The target is a NIPSNAP domain-containing protein from Trypanosomatidae.

Target sequence: MLRLCARHLGDAKSASHVYELRTYVVAPEKYDSFHQLSMKYMPQRPCIGICQGCWTVQLGGVNQYIQIWRYENLKHRYDCRKQVEQDQEWLRTYVKPADDMMISKSNTLLRLVYREGNASTQSYKYLMQVSPHKEVELSGPSATLAATFQVIVGEEEGKYIHLVKGHKLDDVIPVTPTLGCSSKIMGPVRWSSTMNCLWR

Starting nanobody, numbered sequentially: QVQLQESGGGLVQAGGSLRLSCAASGSTSSIISMGWYRQAPGKQRELVAVISPRGTYYADSVKGRFTISRDNAKNTVYLQMDSLRPEDTAVYYCNAVALIEFWEEYWGQGTQVTVSS

Folding the sequences together gives this model.
């Protein structure tokens, strides 16, 4: 069992921040189209700067996208959603086509419990584990805890979500399943090849 | 790997103006947003303004008085602060969010803005 030393990001990450986990289930025959649409248009989303990450699920679900968003508070979330809903070009180019490809959407409200310090720019694979336990047991030295959240509102309320990362899919698989947990193995969406960053 | 350097803070009388600058250096190509936070003595740090590729966001307390903008050639973000009030007195921090796979945040050291009555 590896001992984890939790390090919070600086004081700017206040206890009042709220996070939203969004899960999209995409029609199987439309999954590749949905991915291409997202790679093309997501960097142009209103309020994109509050996006914390986006992943595709490899195991523990099929044809699924996972996203995490951060807000200062629920008022800020309302304002950002309003900006999105009022952007007619965004609605036409992304929202409408994307909605036609989805089977379902869901969300949960989270609070941040732990976040590792500045992460490497290396590419990783992820395990997202929903757990009744605040502490996580890593399967070996090749795995690192990237973040832990607590579910505040929604399915699995009160439980914790651990994001564990490693260099290979095999590095993040627990040696022994933990009772009461459910997990997804995920690949991150790397937007660097398609992103028109702030400076363009 | 991103460094942020703030400038432009100082002392100004109420009703006056200041322009804060934040220059980003290092691995800036993955920055997806920059913004300003402020922290007054005894208070929590609060969001002031954010700029992203397709828009801006302002806290209600500064709407109409503050304007965030950018200079892409210099990798620099500005906060124009007009009609300053004593309650705008705070340390102002530049923030950048970089997104490659999972988010990374970067912060400047802060610059003091003091608005006298």
């Amino acid at each position: 069992m590896l001992r984890l030393c939790a390090r919070h990001l600086g004081d700017a990450k206040s206890a009042s921040h709220v996070y939203e986990l969004r899960t999209y289930v995409v029609a199987p025959e439309k999954y590749d189209s949905f991915h291409q649409l997202s790679m093309k248009y997501m960097p142009q989303r209103p309020c994109i700067g509050i996006c914390q990450g986006c992943w595709t699920v490899q195991l523990g679900g099929v044809n699924q996208y996972i996203q995490i968003w951060r807000y200062e508070n629920l008022k800020h979330r309302y304002d950002c959603r309003k900006q999105v809903e009022q952007d007619q070009e965004w609605l036409r180019t992304y929202v409408k086509p994307a909605d036609d490809m989805m089977i379902s959407k869901s969300n949960t409200l989270l609070r941040l419990v732990y976040r590792e310090g500045n992460a490497s720019t290396q590419s990783y694979k992820y395990l997202m584990q929903v757990s009744p336990h605040k502490e996580v047991e890593l399967s070996g030295p090749s795995a690192t805890l990237a973040a832990t959240f607590q579910v505040i509102v929604g399915e699995e309320e009160g439980k914790y979500i651990h994001l564990v990362k490693g260099h290979k899919l095999d590095d993040v698989i627990p040696v022994t399943p933990t009772l009461g947990c459910s997990s997804k193995i995920m690949g991150p969406v790397r937007w660097s090849s398609t992103m028109n960053c702030l400076w363009r | 790997q991103v460094q942020l350097q703030e400038s432009g803070g100082g002392l100004v009388q109420a009703g006056g103006s200041l322009r804060l600058s934040c220059a980003a250096s290092g691995s800036t190509s993955s920055i997806i947003s920059m913004g300003w936070y402020r922290q007054a003595p005894g208070k929590q740090r609060e969001l002031v303004a954010v700029i992203s590729p397709r828009g801006t966001y302002y806290a209600d307390s500064v709407k109409g008085r503050f304007t965030i903008s950018r200079d892409n050639a210099k990798n620099t973000v500005y906060l124009q602060m007009d009609s300053l009030r004593p309650e705008d007195t705070a340390v102002y921090y530049c923030n950048a969010v970089a997104l490659i796979e999972f988010w990374e945040e970067y912060w400047g050291q802060g610059t003091q803005v003091t608005v006298s009555s």

All structures and outcomes here are computed, not measured.

The first step swaps two CDR2 residues: R to Y at position 54 and Y to W at position 57. R54 contacts target Q44 and forms salt bridges with D87 and E89, while Y57 packs against target H76 and hydrogen-bonds to D79. Relative to the reference, initially the starting nanobody, is this variant tighter or looser?

Prediction: Much looser. No reliable pose emerges, perhaps because both swaps disturb pairing with acidic residues.

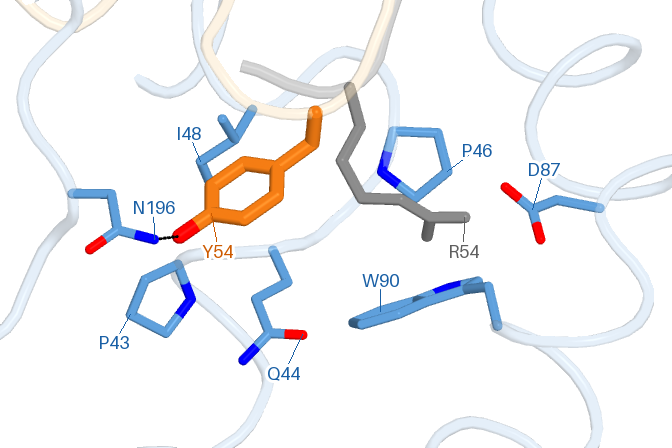
R to Y at position 54 near target Q44 and D87, with the old side chain gray, the new orange and the target blue. Each close-up shows one of several predicted models, with close polar atoms joined by dashes; the text counts only contacts that most of the models share.

Next come I to W at position 51 and E to F at position 101. I51 grazes target L198; E101, in CDR3, bonds with target S123, Y124 and R190. What happens to affinity?

Prediction: It falls. F101 packs along target T121 to S123, P188 and R190, but W51 finds no steady partner. The pose shifts and CDR1 loses its bonds to target L198 and W199, possibly to accommodate the added bulk.

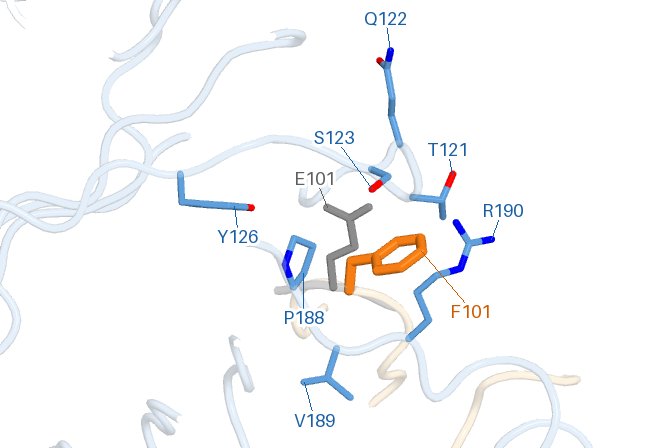
E to F at position 101 near target S123, P188 and R190.

Consider Y to H at position 57 with L to A at position 99. Y57 bonds to target D79, and L99 rests against target C51 and W191. Would binding be better or worse?

Prediction: Far worse than the reference, with no dependable pose. Both replacements are smaller and may fall short of their partners.

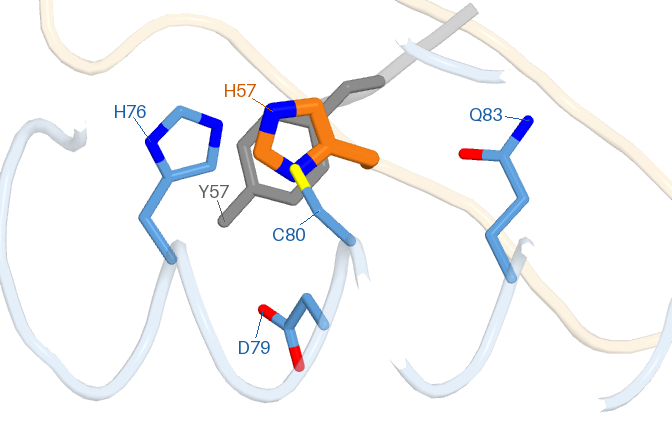
Y to H at position 57 near target H76 and D79.

I31, in CDR1, touches target L198, and F102 nestles among target W55, R115, A146, A147 and L163. True or false: I to V at position 31 with F to E at position 102 would cost binding.

Prediction: True, and heavily. The binder cannot be placed confidently; a charge probably suits F102's largely hydrophobic surroundings poorly.

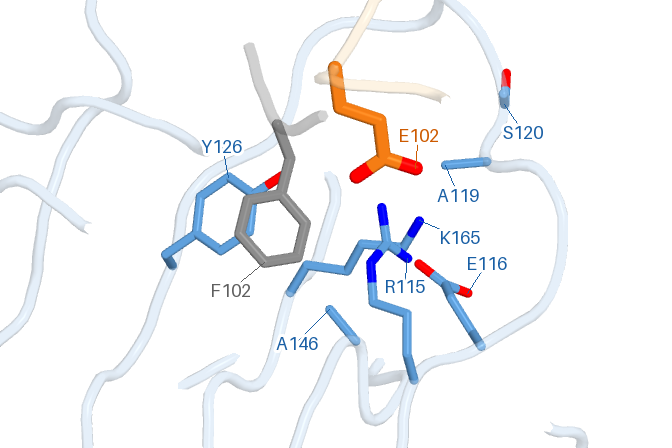
F to E at position 102, overlaid on the reference pose near target R115 and A146.

Now take I to K at position 51, which only brushes target L198, and E to Y at position 105, which pairs with target R70. Is the variant worse at binding?

Prediction: Yes, far worse. Its pose is uncertain. Tyrosine cannot keep the salt bridge, and lysine may disturb the nanobody's own packing.

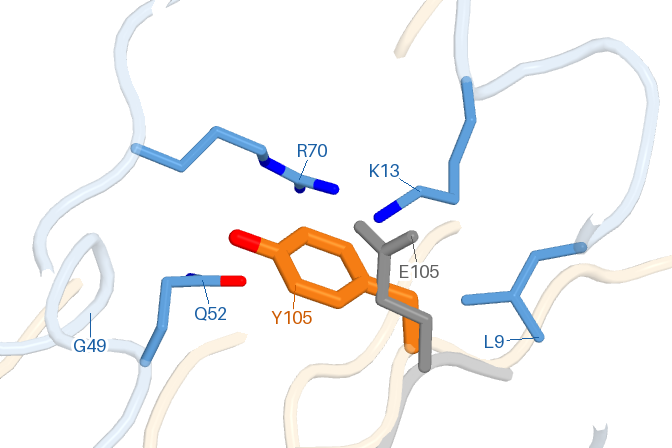
E to Y at position 105, overlaid on the reference pose near target Q52 and R70.

This step makes S to A at position 30 and S to H at position 52. S30 has no steady partner; S52 skims target C47 to G49 and L198. Tighter or looser?

Prediction: Neither; affinity roughly matches the reference, which stays. A30 remains unengaged. H52 hydrogen-bonds to the backbone of target C47, a gain perhaps offset by losing contacts with target G49 and E89.

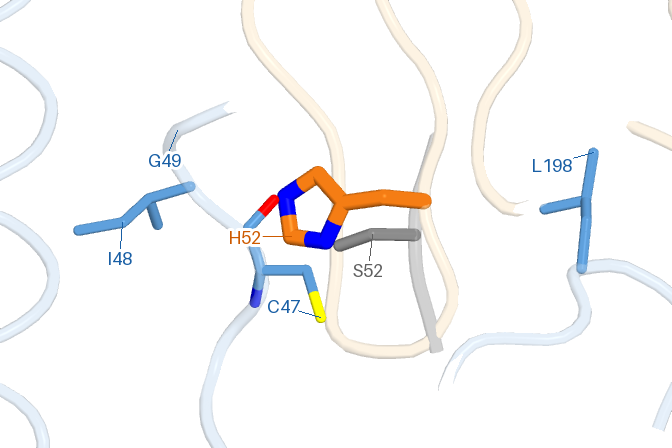
S to H at position 52 near target C47 and G49.

S29 lightly touches target C197, and S33 lies against target G49. What does swapping S to I at both positions 29 and 33 do to affinity?

Prediction: It lowers it, leaving no trustworthy pose. Branched, nonpolar isoleucine may fit badly against the glycine's backbone.

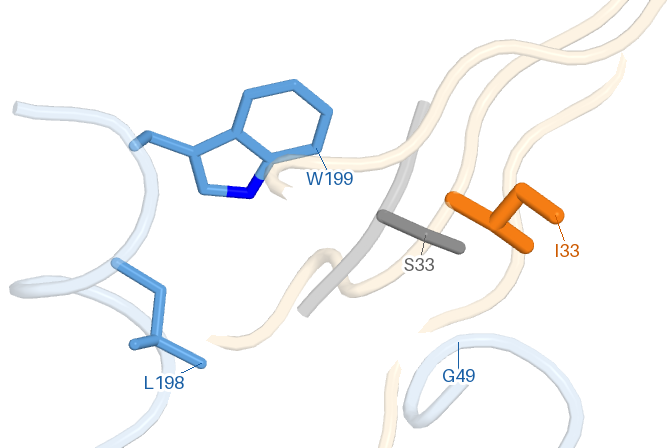
S to I at position 33 near target G49.

I to V at position 31 returns, alongside Y to I at position 57. The old residues contact target L198 and target H76 and D79, respectively. Better or worse?

Prediction: Much worse, without a convincing pose. Losing the tyrosine's ring and hydroxyl could explain it, though V31 also featured in an earlier large drop.

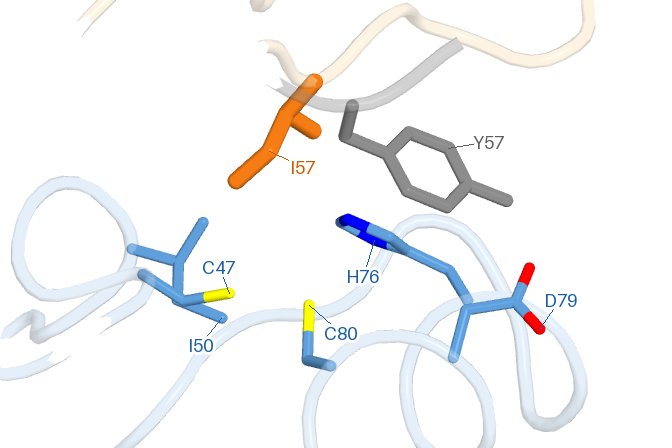
Y to I at position 57 near target H76 and D79.

R54 forms salt bridges with target D87 and E89, as E101 does with target R190. True or false: R to N at position 54 with E to L at position 101 would weaken binding.

Prediction: True, greatly. No clear pose is found. Both charge pairings become impossible, but which matters more is unresolved.

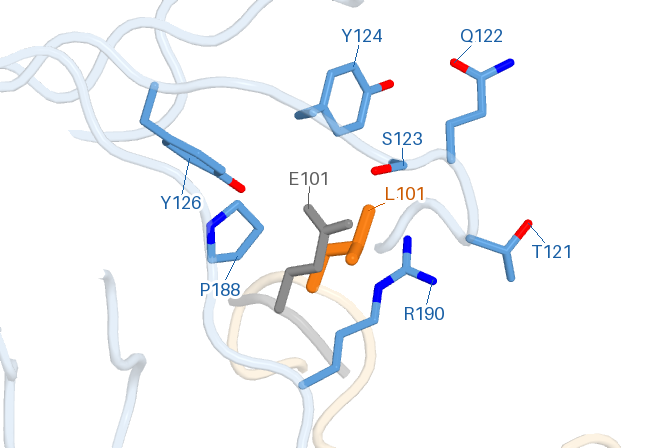
E to L at position 101 near target S123 and R190.

Try I to L at position 31, which contacts target L198, and I to M at position 100, which contacts target T121. Is binding worse?

Prediction: No, it is about equivalent, and the reference stands. L31's backbone bonds to target W199 and M100 meets target S192, while binder T28 and M34 lose contacts. These similar side chains seem merely to trade partners.

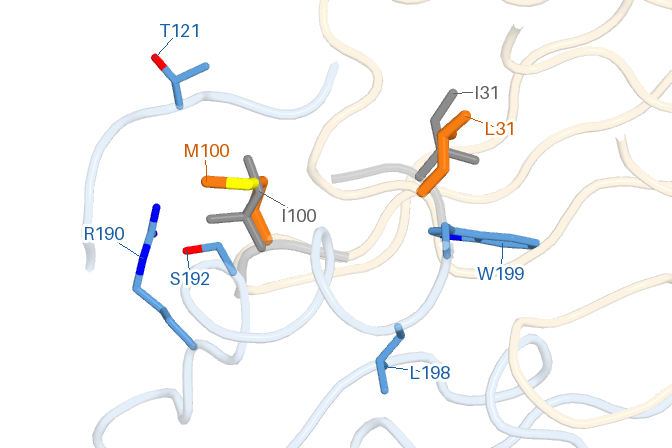
I to L at position 31 and I to M at position 100 near target L198, W199 and S192.

Another step combines Y to I at position 57 with E to L at position 101, replacing the partners of target D79 and R190. Tighter or looser?

Prediction: Far looser, with no reliable placement. Neither new side chain can hydrogen-bond, which may contribute.

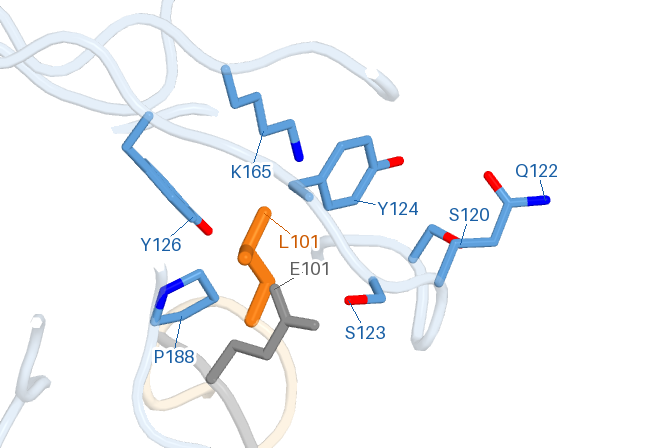
E to L at position 101, overlaid on the reference pose near target S123 and P188.

T28's backbone bonds to target W199, and I32 sits against target G49. How does affinity respond to T to F at position 28 with I to Y at position 32?

Prediction: It drops sharply. The pose is undetermined; two added rings may crowd CDR1.

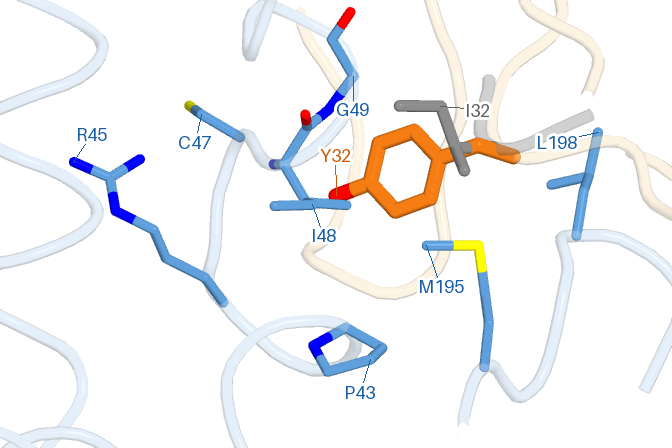
I to Y at position 32, overlaid on the reference pose near target I48 and G49.

Take R to W at position 54, facing target D87 and E89, and Y to F at position 57, facing target D79. Would this bind better or worse?

Prediction: Far worse, lacking a credible pose. Phenylalanine keeps the ring, so the missing hydroxyl or arginine's lost charge is a plausible cause.

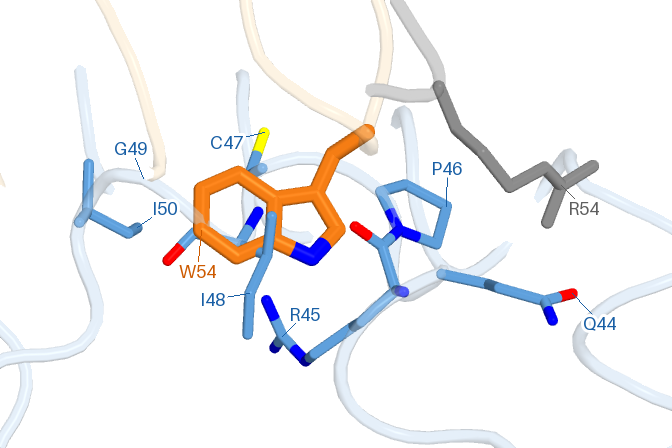
R to W at position 54, overlaid on the reference pose near target Q44 and P46.

S33 packs against target G49, and E101 bonds with target S123, Y124 and R190. True or false: S to Q at position 33 with E to P at position 101 would cost binding.

Prediction: False; it gains binding and becomes the reference. In a shifted pose, Q33 hydrogen-bonds to target G49's backbone, while P101 packs on target R190 and bonds backbone to backbone with W191. The salt bridge is thus dispensable here. Proline may shape CDR3 in a way phenylalanine and leucine cannot, though either swap could be responsible.

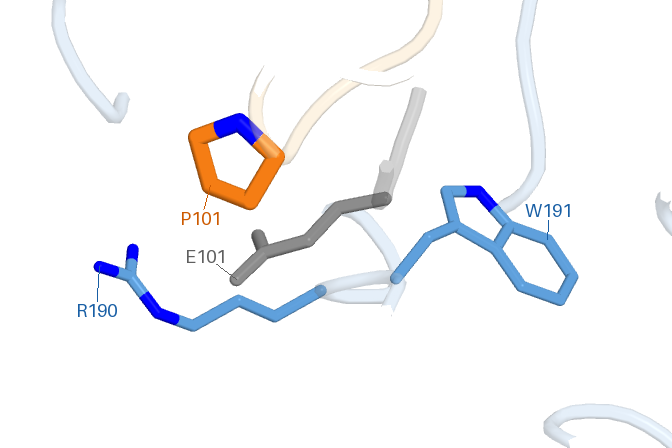
E to P at position 101 near target R190 and W191, with the earlier binder overlaid on the new pose.

Building on Q33 and P101, this step adds S to F at position 29 and W to R at position 103. S29 grazes target S193 and C197; W103 packs on target C51 and Q52, bonding to C51's backbone. Is binding worse?

Prediction: No, it is better, and both swaps carry forward. The pose moves again. F29 only brushes target M195, but R103 packs on target C51, Q52 and R70 and hydrogen-bonds with G49, Q52 and R115. Binder Y37 also regains target E72. These bonds may outweigh R103's repulsion from target R70.

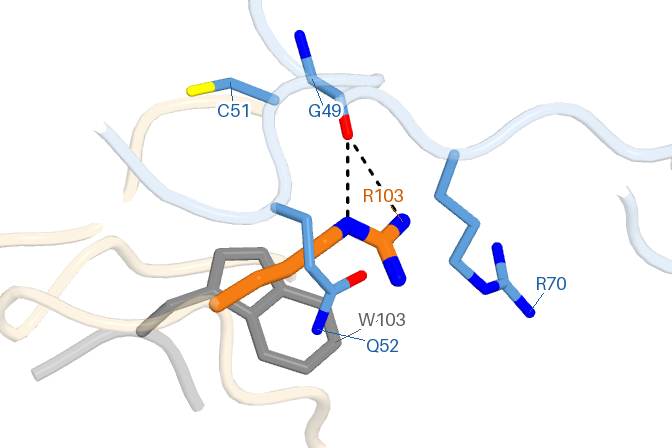
W to R at position 103 near target G49, Q52 and R70, with the earlier binder overlaid on the new pose.

Now come F to R at position 29 and S to N at position 30, where the old residues skim target M195 and S192, respectively. Tighter or looser than the updated reference?

Prediction: Looser. Both new residues merely graze target C197. The loss may be indirect, since binder Q33 no longer hydrogen-bonds to target G49.

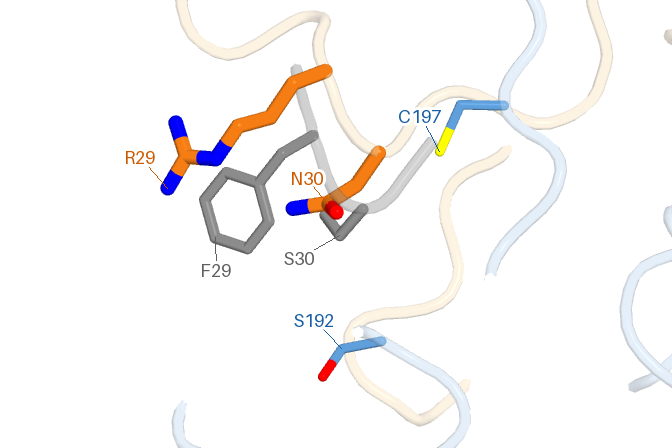
F to R at position 29 and S to N at position 30 near target S192 and C197.

I100 touches target T121, and R103 bonds with target G49, Q52 and R115. What do I to V at position 100 and R to L at position 103 do to affinity?

Prediction: They lower it. The pose shifts, V100 has no steady contact, and L103 retains only target C51. The shorter side chains probably lack the necessary reach.

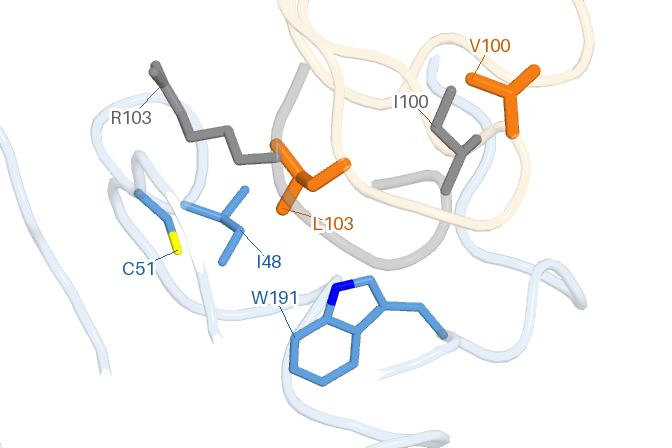
I to V at position 100 and R to L at position 103 near target C51 and W191, with the earlier binder overlaid on the new pose.

The best design carries F29, Q33, P101 and R103. It is predicted to bind far better than the start, with a moderately confident interface.

Final sequence: QVQLQESGGGLVQAGGSLRLSCAASGSTFSIIQMGWYRQAPGKQRELVAVISPRGTYYADSVKGRFTISRDNAKNTVYLQMDSLRPEDTAVYYCNAVALIPFREEYWGQGTQVTVSS

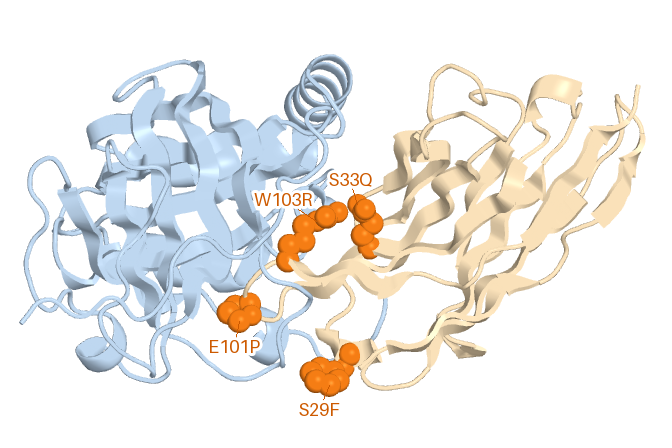
The final complex, with the target pale blue, the binder pale orange and changed side chains as orange spheres.

Because swaps came in pairs, individual preferences remain inferences. The predictions favor keeping binder R54's positive charge near target D87 and Y57's ring and hydroxyl at target H76 and D79. In CDR3, they favor hydrophobic L99 against target C51 and W191, aromatic F102 against target W55 and L163, and acidic E105 beside target R70. They also favor long hydrogen-bond donors at binder positions 33 and 103, reaching target G49's backbone, and proline at 101, beside target P188. They disfavor shortening 31, 99 or 103, adding rings at 28 and 32 together, placing tryptophan or lysine at 51, and putting an acid at 102.